# A minibinder on the acidic face of a DUF4313 protein

The surface that this binder covers, on a DUF4313 domain-containing protein from Coriobacteriales, is made mostly of strands and loops, with acidic side chains scattered among aromatic and aliphatic ones. The binder is a miniprotein of 66 residues. All structures and outcomes described here are computed predictions for the interface, and none is measured.

Target sequence: MANTDETRPIPIVIDFLGEPTELYLTVEEYYFGGTYVGAVEADTGEPFCDVTVNLGGMPDVDGAMAFIDTNGCPKALRERLRELGLYRPTGIEEKSGFCTYPLVRLDLKAMGPYAVREEVL

Starting binder sequence: MRVRVFLFKLTDEGYRKIARFTLDDLTEEEVEFIRRHLIPGPRRNTYVLYFEYNGDIYKLFLRLEN

Folding the sequences together gives this model.
Amino acid sequence: MANTDETRPIPIVIDFLGEPTELYLTVEEYYFGGTYVGAVEADTGEPFCDVTVNLGGMPDVDGAMAFIDTNGCPKALRERLRELGLYRPTGIEEKSGFCTYPLVRLDLKAMGPYAVREEVL
Amino acid sequence: MRVRVFLFKLTDEGYRKIARFTLDDLTEEEVEFIRRHLIPGPRRNTYVLYFEYNGDIYKLFLRLEN
């Protein structure tokens, strides 16, 4: 597409605490390395949650692997992202404190339509 | 300098945003305190602070703005 106008990302809709919630993904590289995925509210651009969590010793297989924040990221969102095919489990988990964080393979190309391209605040 | 602040409370369903506000007219010293003492967020001008109050866990998410 040689000359495209910016279009709004496709919202991801979840039921969070009994309320329908429209979200856009954010996909960024941490300034210290690794891939970050988060979510922002579609109508305000305000931060909603982190999807991924940086546990320090991330595998460097192909740059698309990340731990899912099962503590802070709502289950409804994690399930919706799985339904959309945006990440796949590897079967590897890492424990940190009382939480277990699954290592997943992100499909960064598939995330593109759902993600804002610039920081929204 | 302006700082956008978002306060989250950890629940069984994940973090829930419970407050938002803006700090205006921060001095360079106050901004440097944020940069030096808070956890860097996923983007360069973002910072995070985790704390416990009355048995609950909270997260502050700060974004430094021009």

At the outset, the binder's first two strands lie against target E46 and P47, and its fourth reaches target D50, E119 and L121. One binder loop touches target L17, while another meets target E28, Y30, Y31 and Y36. Each variant is made from, and compared with, the best design so far, called the parent.

## The strands facing target E41, E46 and P47

The first variant combines R20Y and N45H. Binder R20, on strand 2, lies against target E46 and forms a salt bridge with it, while the loop residue N45 has no steady partner. The binder carrying these changes is predicted to underperform the parent in binding the target. It cannot be placed with confidence, so its new contacts are unknown. Losing the charge pair is a plausible cause, although N45H may contribute.

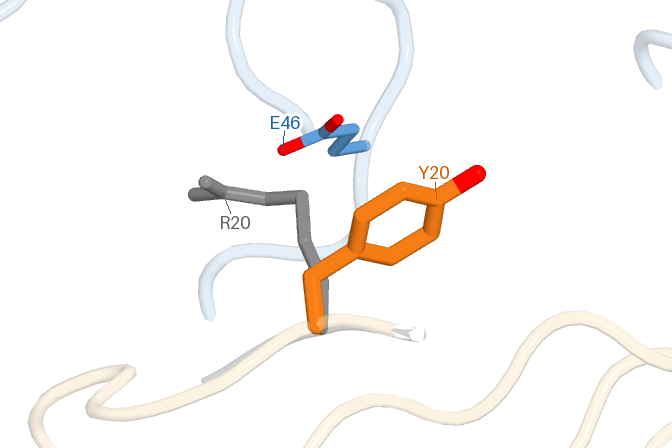
R20Y is shown beside target E46, with the old side chain in gray, the new one in orange and the target in blue. Throughout, dashed lines are the polar contacts of just the one model drawn; the text counts only contacts that most of the models share.

K17S shortens a strand 2 lysine that forms salt bridges with target E41 and E46 and a hydrogen bond to the backbone of P47. This variant's affinity is estimated to be lower than the parent's. No reliable complex emerges, but serine is uncharged and probably too short to reach the lysine's partners.

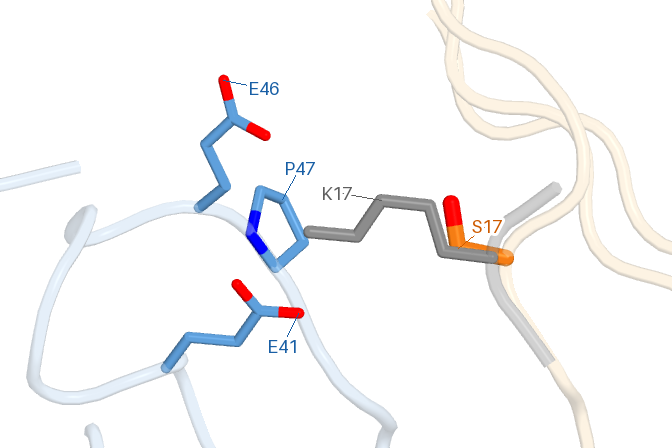
K17S is shown with target E41, E46 and P47.

K17T replaces the same lysine, this time alongside E65V, at a strand 4 position with no lasting target contact. According to the model, the pair likely diminishes binding. The placement is again uncertain. Threonine suits a strand better than serine does, yet it too lacks the length and charge that this acidic site appears to favor.

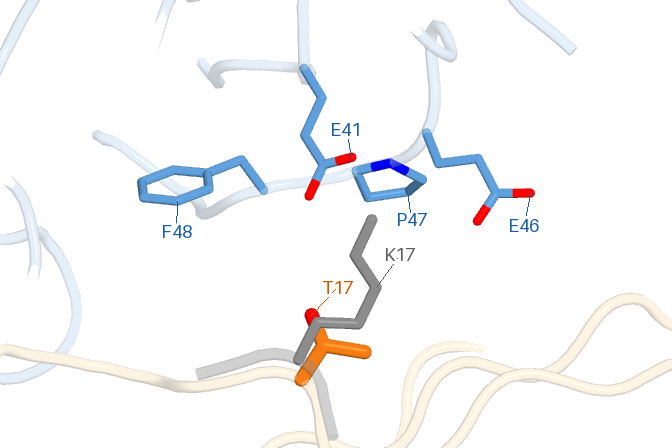
K17T is shown with target E41, E46, P47 and F48.

R4E and F8N both alter strand 1, where binder R4 pairs with target E46 and F8 rests on target P47. Against the parent, the prediction comes out worse, with no dependable binding arrangement. Glutamate would bring like charges together, and asparagine would give up a nonpolar face. Either could account for the decline.

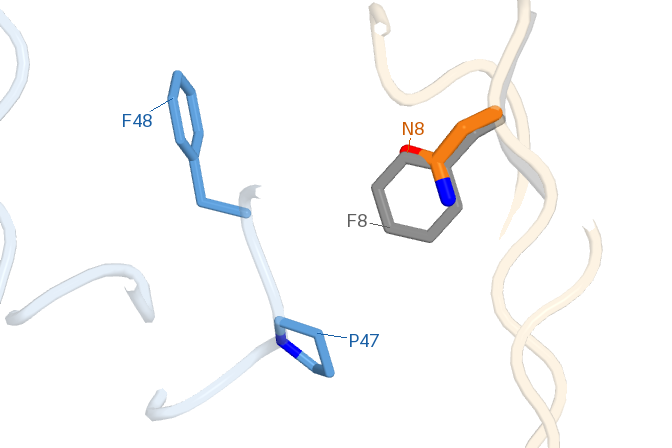
F8N is shown with target P47 and F48.

## The margins near target N71, E28 and L17

L10R and R43S change separate parts of the interface. Binder L10, on strand 1, touches target N71, while the loop residue R43 lies against target E28 and E119 and pairs with their charges. The binder carrying both changes is predicted to outperform the parent, and becomes the new parent.

R10 stays against N71 and adds hydrogen bonds to its side chain and backbone, and S43 hydrogen bonds to E28. Binder E13 gains contact with target F16 and the backbone of L17, although the backbone bond from binder Y15 to target G72 and the bridge from binder K59 to target D50 disappear. The new hydrogen bonds may outweigh these losses, but neither change is tested alone.

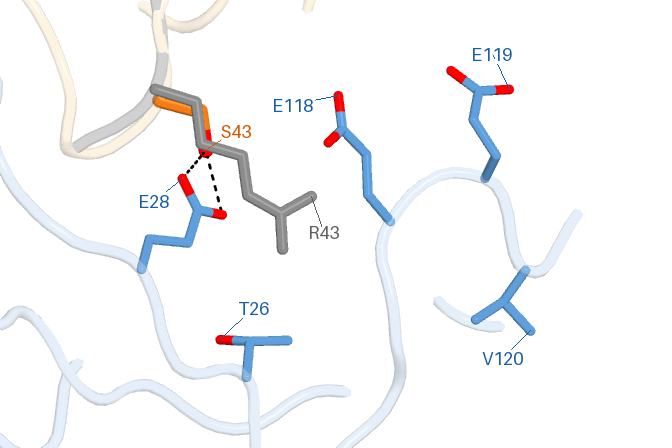
R43S is shown with nearby target residues, including E28, E118 and E119.

T11D alters a strand 1 threonine that only grazes target L17. Its affinity is estimated to be far lower than the parent's, and the model finds no convincing placement. So light a contact does not explain so large an effect. Aspartate may destabilize the strand, or sit poorly near a leucine on an already acidic target.

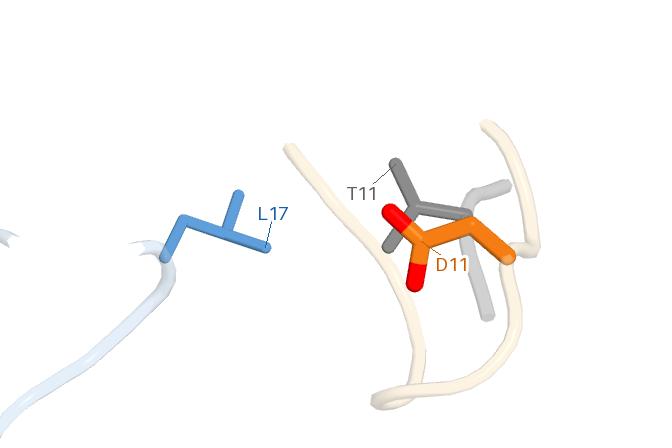
T11D is shown beside target L17.

E13R comes with K17G. Binder E13, in a loop, lies against target F16 and L17 and hydrogen bonds to the L17 backbone, while K17 still engages target E41, E46 and P47. The model suggests that the pair greatly diminishes binding, and leaves the new contacts unresolved. An arginine side chain cannot accept a backbone hydrogen bond as glutamate can, and glycine removes the lysine's charge while probably loosening its strand.

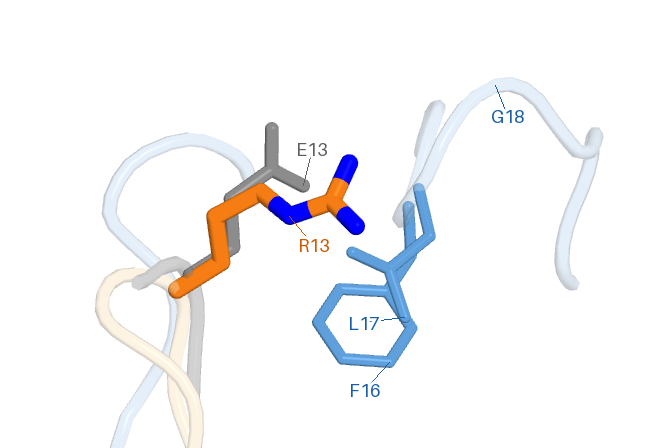
E13R is shown near target F16, L17 and G18, with the variant laid onto the parent's pose.

## The aromatic rings over target P47

F8L exchanges the strand 1 ring that rests on target P47 for a branched aliphatic side chain. Compared with the parent, the computed result is far worse, and no trustworthy complex is obtained. Hydrophobic character alone seems insufficient here. The flat ring may fit the proline better, or help to support the binder's own fold.

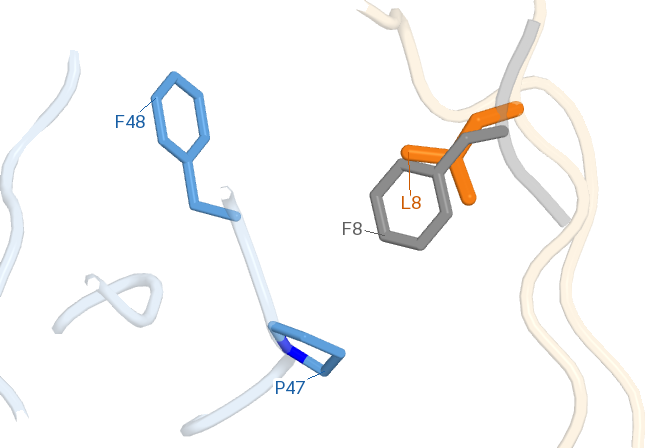
F8L is shown with target P47 and F48.

F6R replaces the neighboring ring on that strand, which lies over target E46 and P47. This binder is predicted to underperform the parent by a wide margin. Its position on the target is uncertain. Although arginine could in principle pair with E46, the result suggests that aromatic packing is worth more at this position than another positive charge.

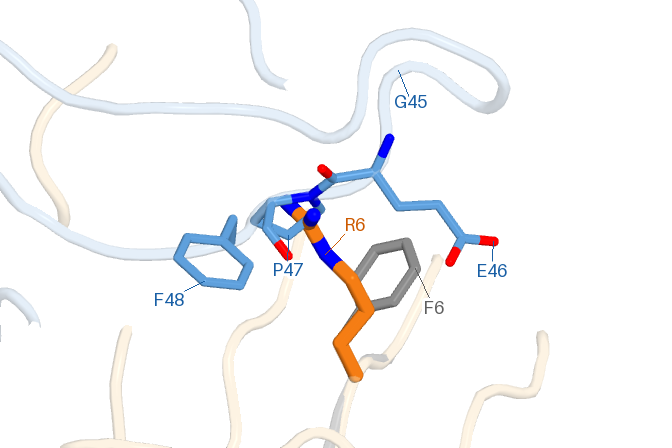
F6R is shown near target E46, P47 and F48, with the variant laid onto the parent's pose.

## The sheet opposite target D50

S43R and V48R are introduced together. The first restores the original loop arginine in place of a serine that hydrogen bonds to target E28, and the second replaces a strand 3 valine with no steady target contact. The variant's affinity is estimated to be far higher than the parent's, and both changes are carried forward.

R43 regains its packing and salt bridges with target E28 and E119, and R48 forms a new bridge to target D50. Binder F6, P40 and P42 gain contact with target L121, F32 and Y30 respectively, while F8 loosens on P47 and R10 on N71. Better charge complementarity is the likely reason, though the share of each arginine is unknown. The earlier gain with S43 therefore need not have come from the serine.

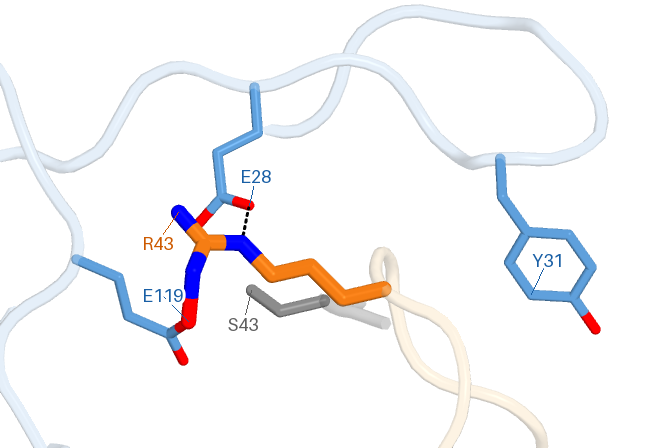
S43R is shown with target E28, Y31 and E119.

K59R and F61A both lie on strand 4. Binder K59 now only brushes target G72, whereas F61 covers target P47, C49 and D50. From what the model says, the pair likely weakens binding severely. Neither new residue holds a target contact, and the binder loses the packing of P40 on target F32 and the backbone bond from P42 to target Y31. Removal of the broad ring is the more obvious explanation, but K59R cannot be excluded.

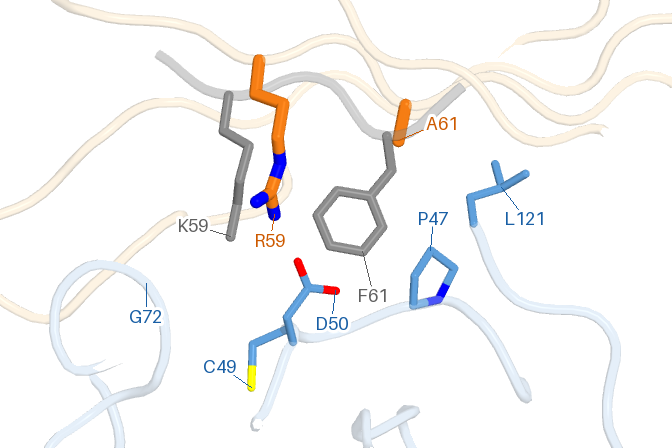
F61A and K59R are shown with target P47, C49, D50, G72 and L121.

## The binder's loops and adjoining strands

D12E lengthens an acidic loop residue that has no regular partner on the target. Variant and parent come out about equivalent in the prediction, and the parent is kept. E12 likewise finds no partner, and binder R43 loses its packing on target E28. Little effect is reasonable for a change that preserves charge outside the contact surface.

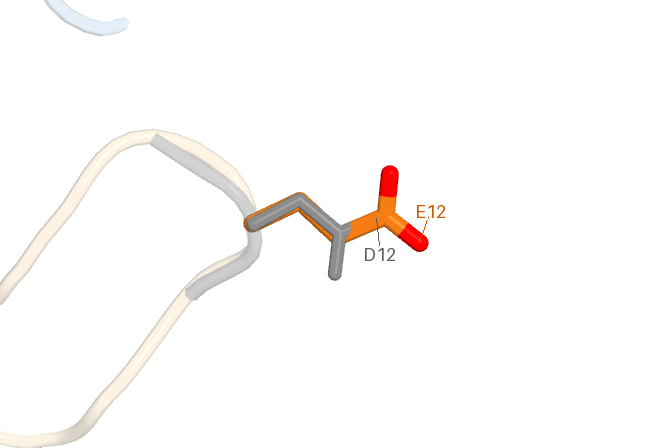
D12E is shown with no target residue close enough to be drawn.

F8Y is paired with P42T. Binder F8 now just skims target P47 and F48, while the loop residue P42 nestles against target Y30 and Y36 and shares a backbone hydrogen bond with Y31. The binder carrying these changes is predicted to fall far short of the parent.

It shifts on the target, and Y8 hydrogen bonds to the backbone of P47, but T42 keeps only the Y36 contact. Binder R43 gains target Y36 and E118 while losing its packing on E119, and F6 and P40 part from target L121 and F32. Proline may hold the loop in a shape that fits the tyrosines, although the added hydroxyl of Y8 could also drive the shift.

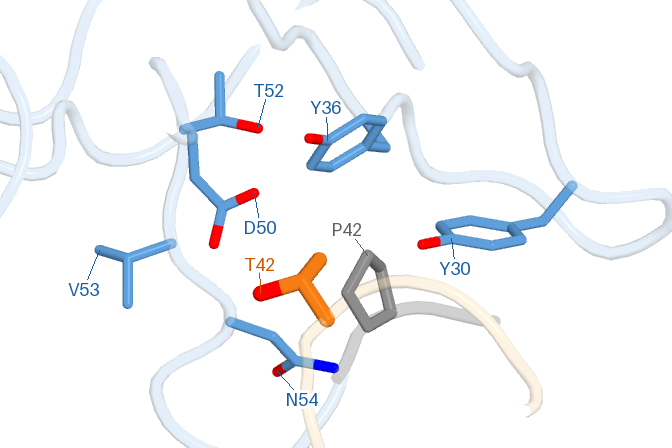
P42T is shown near target Y30, Y36, D50 and N54, with the parent laid onto the new pose.

R10H and Y15M alter strands 1 and 2, where binder R10 hydrogen bonds to target N71 and Y15 rests on target G72. Affinity is estimated to be much lower than the parent's. Yet H10 both bonds to and lies against N71, and M15 still covers G72. Binder R48 and K59 even gain contacts with target D50, as does binder Y50 with target D69. The contacts do not explain this loss.

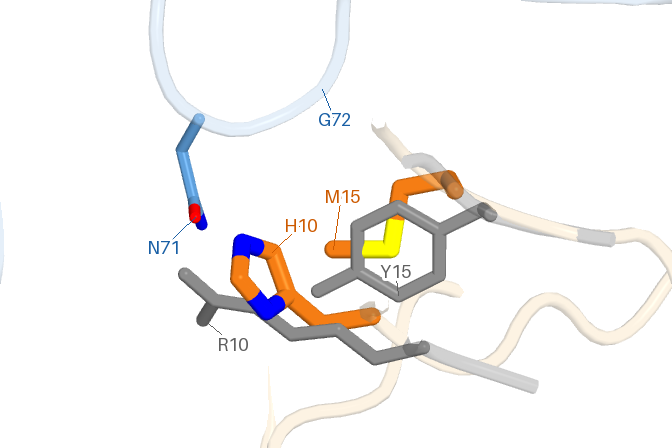
Y15M and R10H are shown with target N71 and G72.

L38G removes a loop side chain that makes no sustained contact with the target. The model indicates that this likely enhances binding, and the variant becomes the parent. G38 has no steady contact either, but binder R48 gains a hydrogen bond to target Y36, and K59 forms salt bridges with target D50 and D69. The effect is presumably indirect: glycine allows backbone angles that leucine disfavors, which may let the sheet settle against the aspartates.

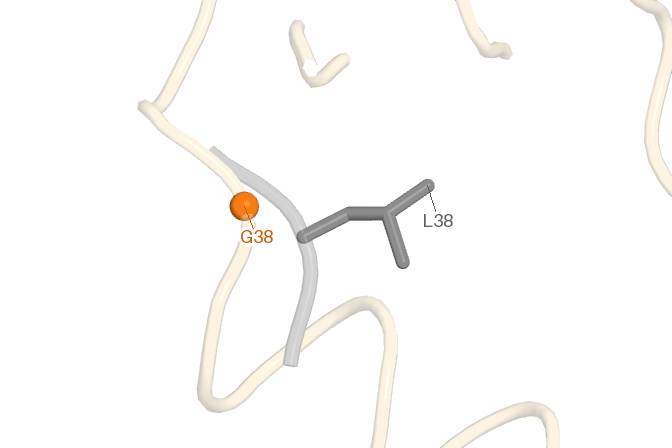
L38G is shown with no target residue near enough to be drawn.

R10W and Y15S revisit binder R10, now only lightly touching target N71, and Y15, still on target G72. Set against the parent, the computed outcome is worse. W10 lies against target N71 and C99, and S15 hydrogen bonds to the G72 backbone. Binder I39 and P40 gain contact with target N54, but T11 and E13 lose their packing on target L17 and F16 respectively. That loss may outweigh the gains, and it cannot be assigned to either change alone.

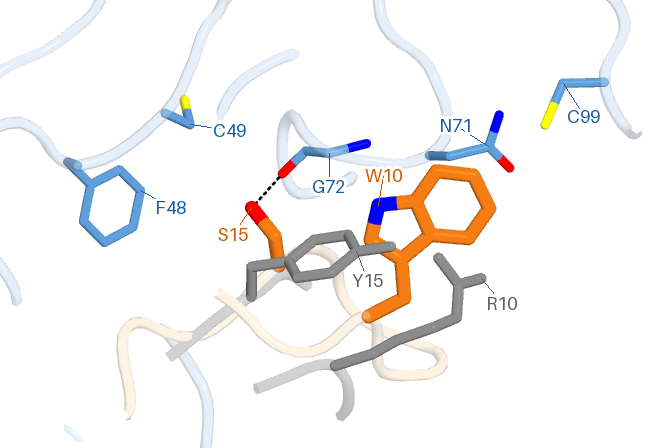
Y15S and R10W are shown with target residues including N71, G72 and C99.

## Around target Y36, N54 and E46

G41L accompanies R48I. Binder G41, in a loop, grazes target Y30, Y31 and F32, while R48 bridges to target D50 and hydrogen bonds to Y36 and the backbone of L121. This variant's estimated affinity is far below the parent's.

L41 lies against Y36, but I48 hardly reaches D50. Binder P42 and R43 gain contacts with target E29 and E28, while F6 leaves target L121, P40 leaves F32, and P42 loses its backbone bond to Y31. Isoleucine cannot reproduce the arginine's polar network, and leucine may displace the loop, so both could contribute.

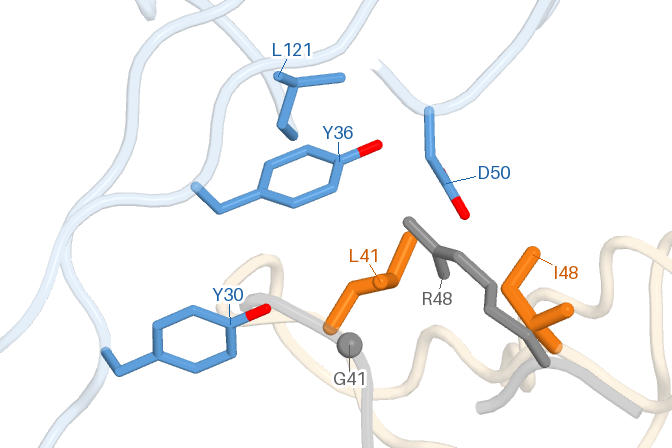
R48I and G41L are shown with target Y30, Y36, D50 and L121.

K17R and I39V change the lysine that engages target E41, E46 and P47, and a loop isoleucine at the edge of target N54. According to the model, the pair likely has little effect on binding, so the parent stays. R17 keeps the lysine's salt bridges and backbone hydrogen bond and also lies against E46. V39 rests on N54, which gains a hydrogen bond from the backbone of binder P40, while F61 loses target L121. Together with the earlier changes at position 17, this suggests that either long, positive side chain can serve.

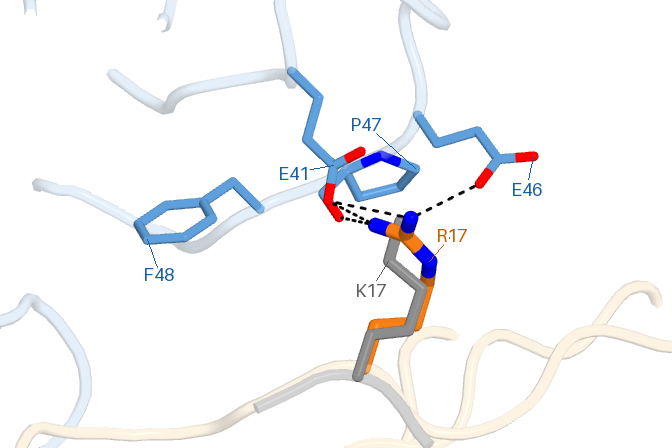
K17R is shown with target E41, E46, P47 and F48.

## The interface as a whole

The best design carries L10R, L38G and V48R, with R43 restored. It is predicted to bind far better than the starting binder, and its interface is modelled with confidence.

Final binder sequence: MRVRVFLFKRTDEGYRKIARFTLDDLTEEEVEFIRRHGIPGPRRNTYRLYFEYNGDIYKLFLRLEN

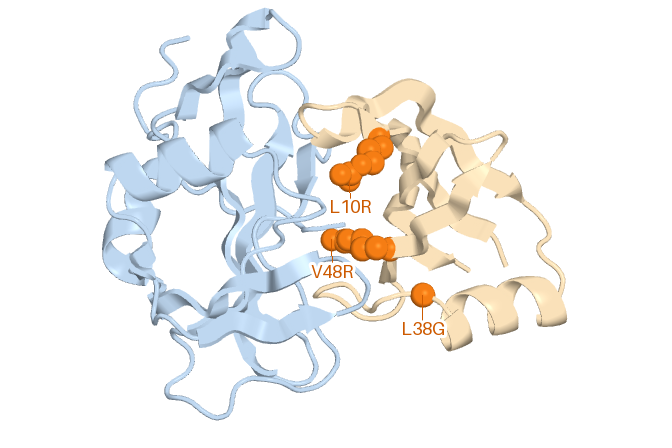
The whole final complex is shown with the target in pale blue, the binder in pale orange and the side chains that differ from the start as orange spheres.

The predictions favor long, positive side chains placed opposite the target's carboxylates. On the binder, these are lysine or arginine at 17 for target E41 and E46, R20 for E46, R43 for E28, R48 for D50, K59 for D50 and D69, and the untested R63 for E119. They surround binder phenylalanines 6, 8 and 61, which cover the target around P47 and F48. In the loop, the predictions favor glycine at 38 and, on less direct evidence, proline at 42 against target Y30 and Y36. At the margins, they support retaining binder T11 and E13 near target L17, and R10 and Y15 near target N71 and G72.

Single changes argue most clearly against a short, neutral residue at binder position 17, aspartate at 11, leucine at 8 and arginine at 6. Paired changes also caution against removing the charge at 20 or 48, or the ring at 61. On this acidic surface, added positive charge appears to help where it reaches a partner and leaves the aromatic packing intact.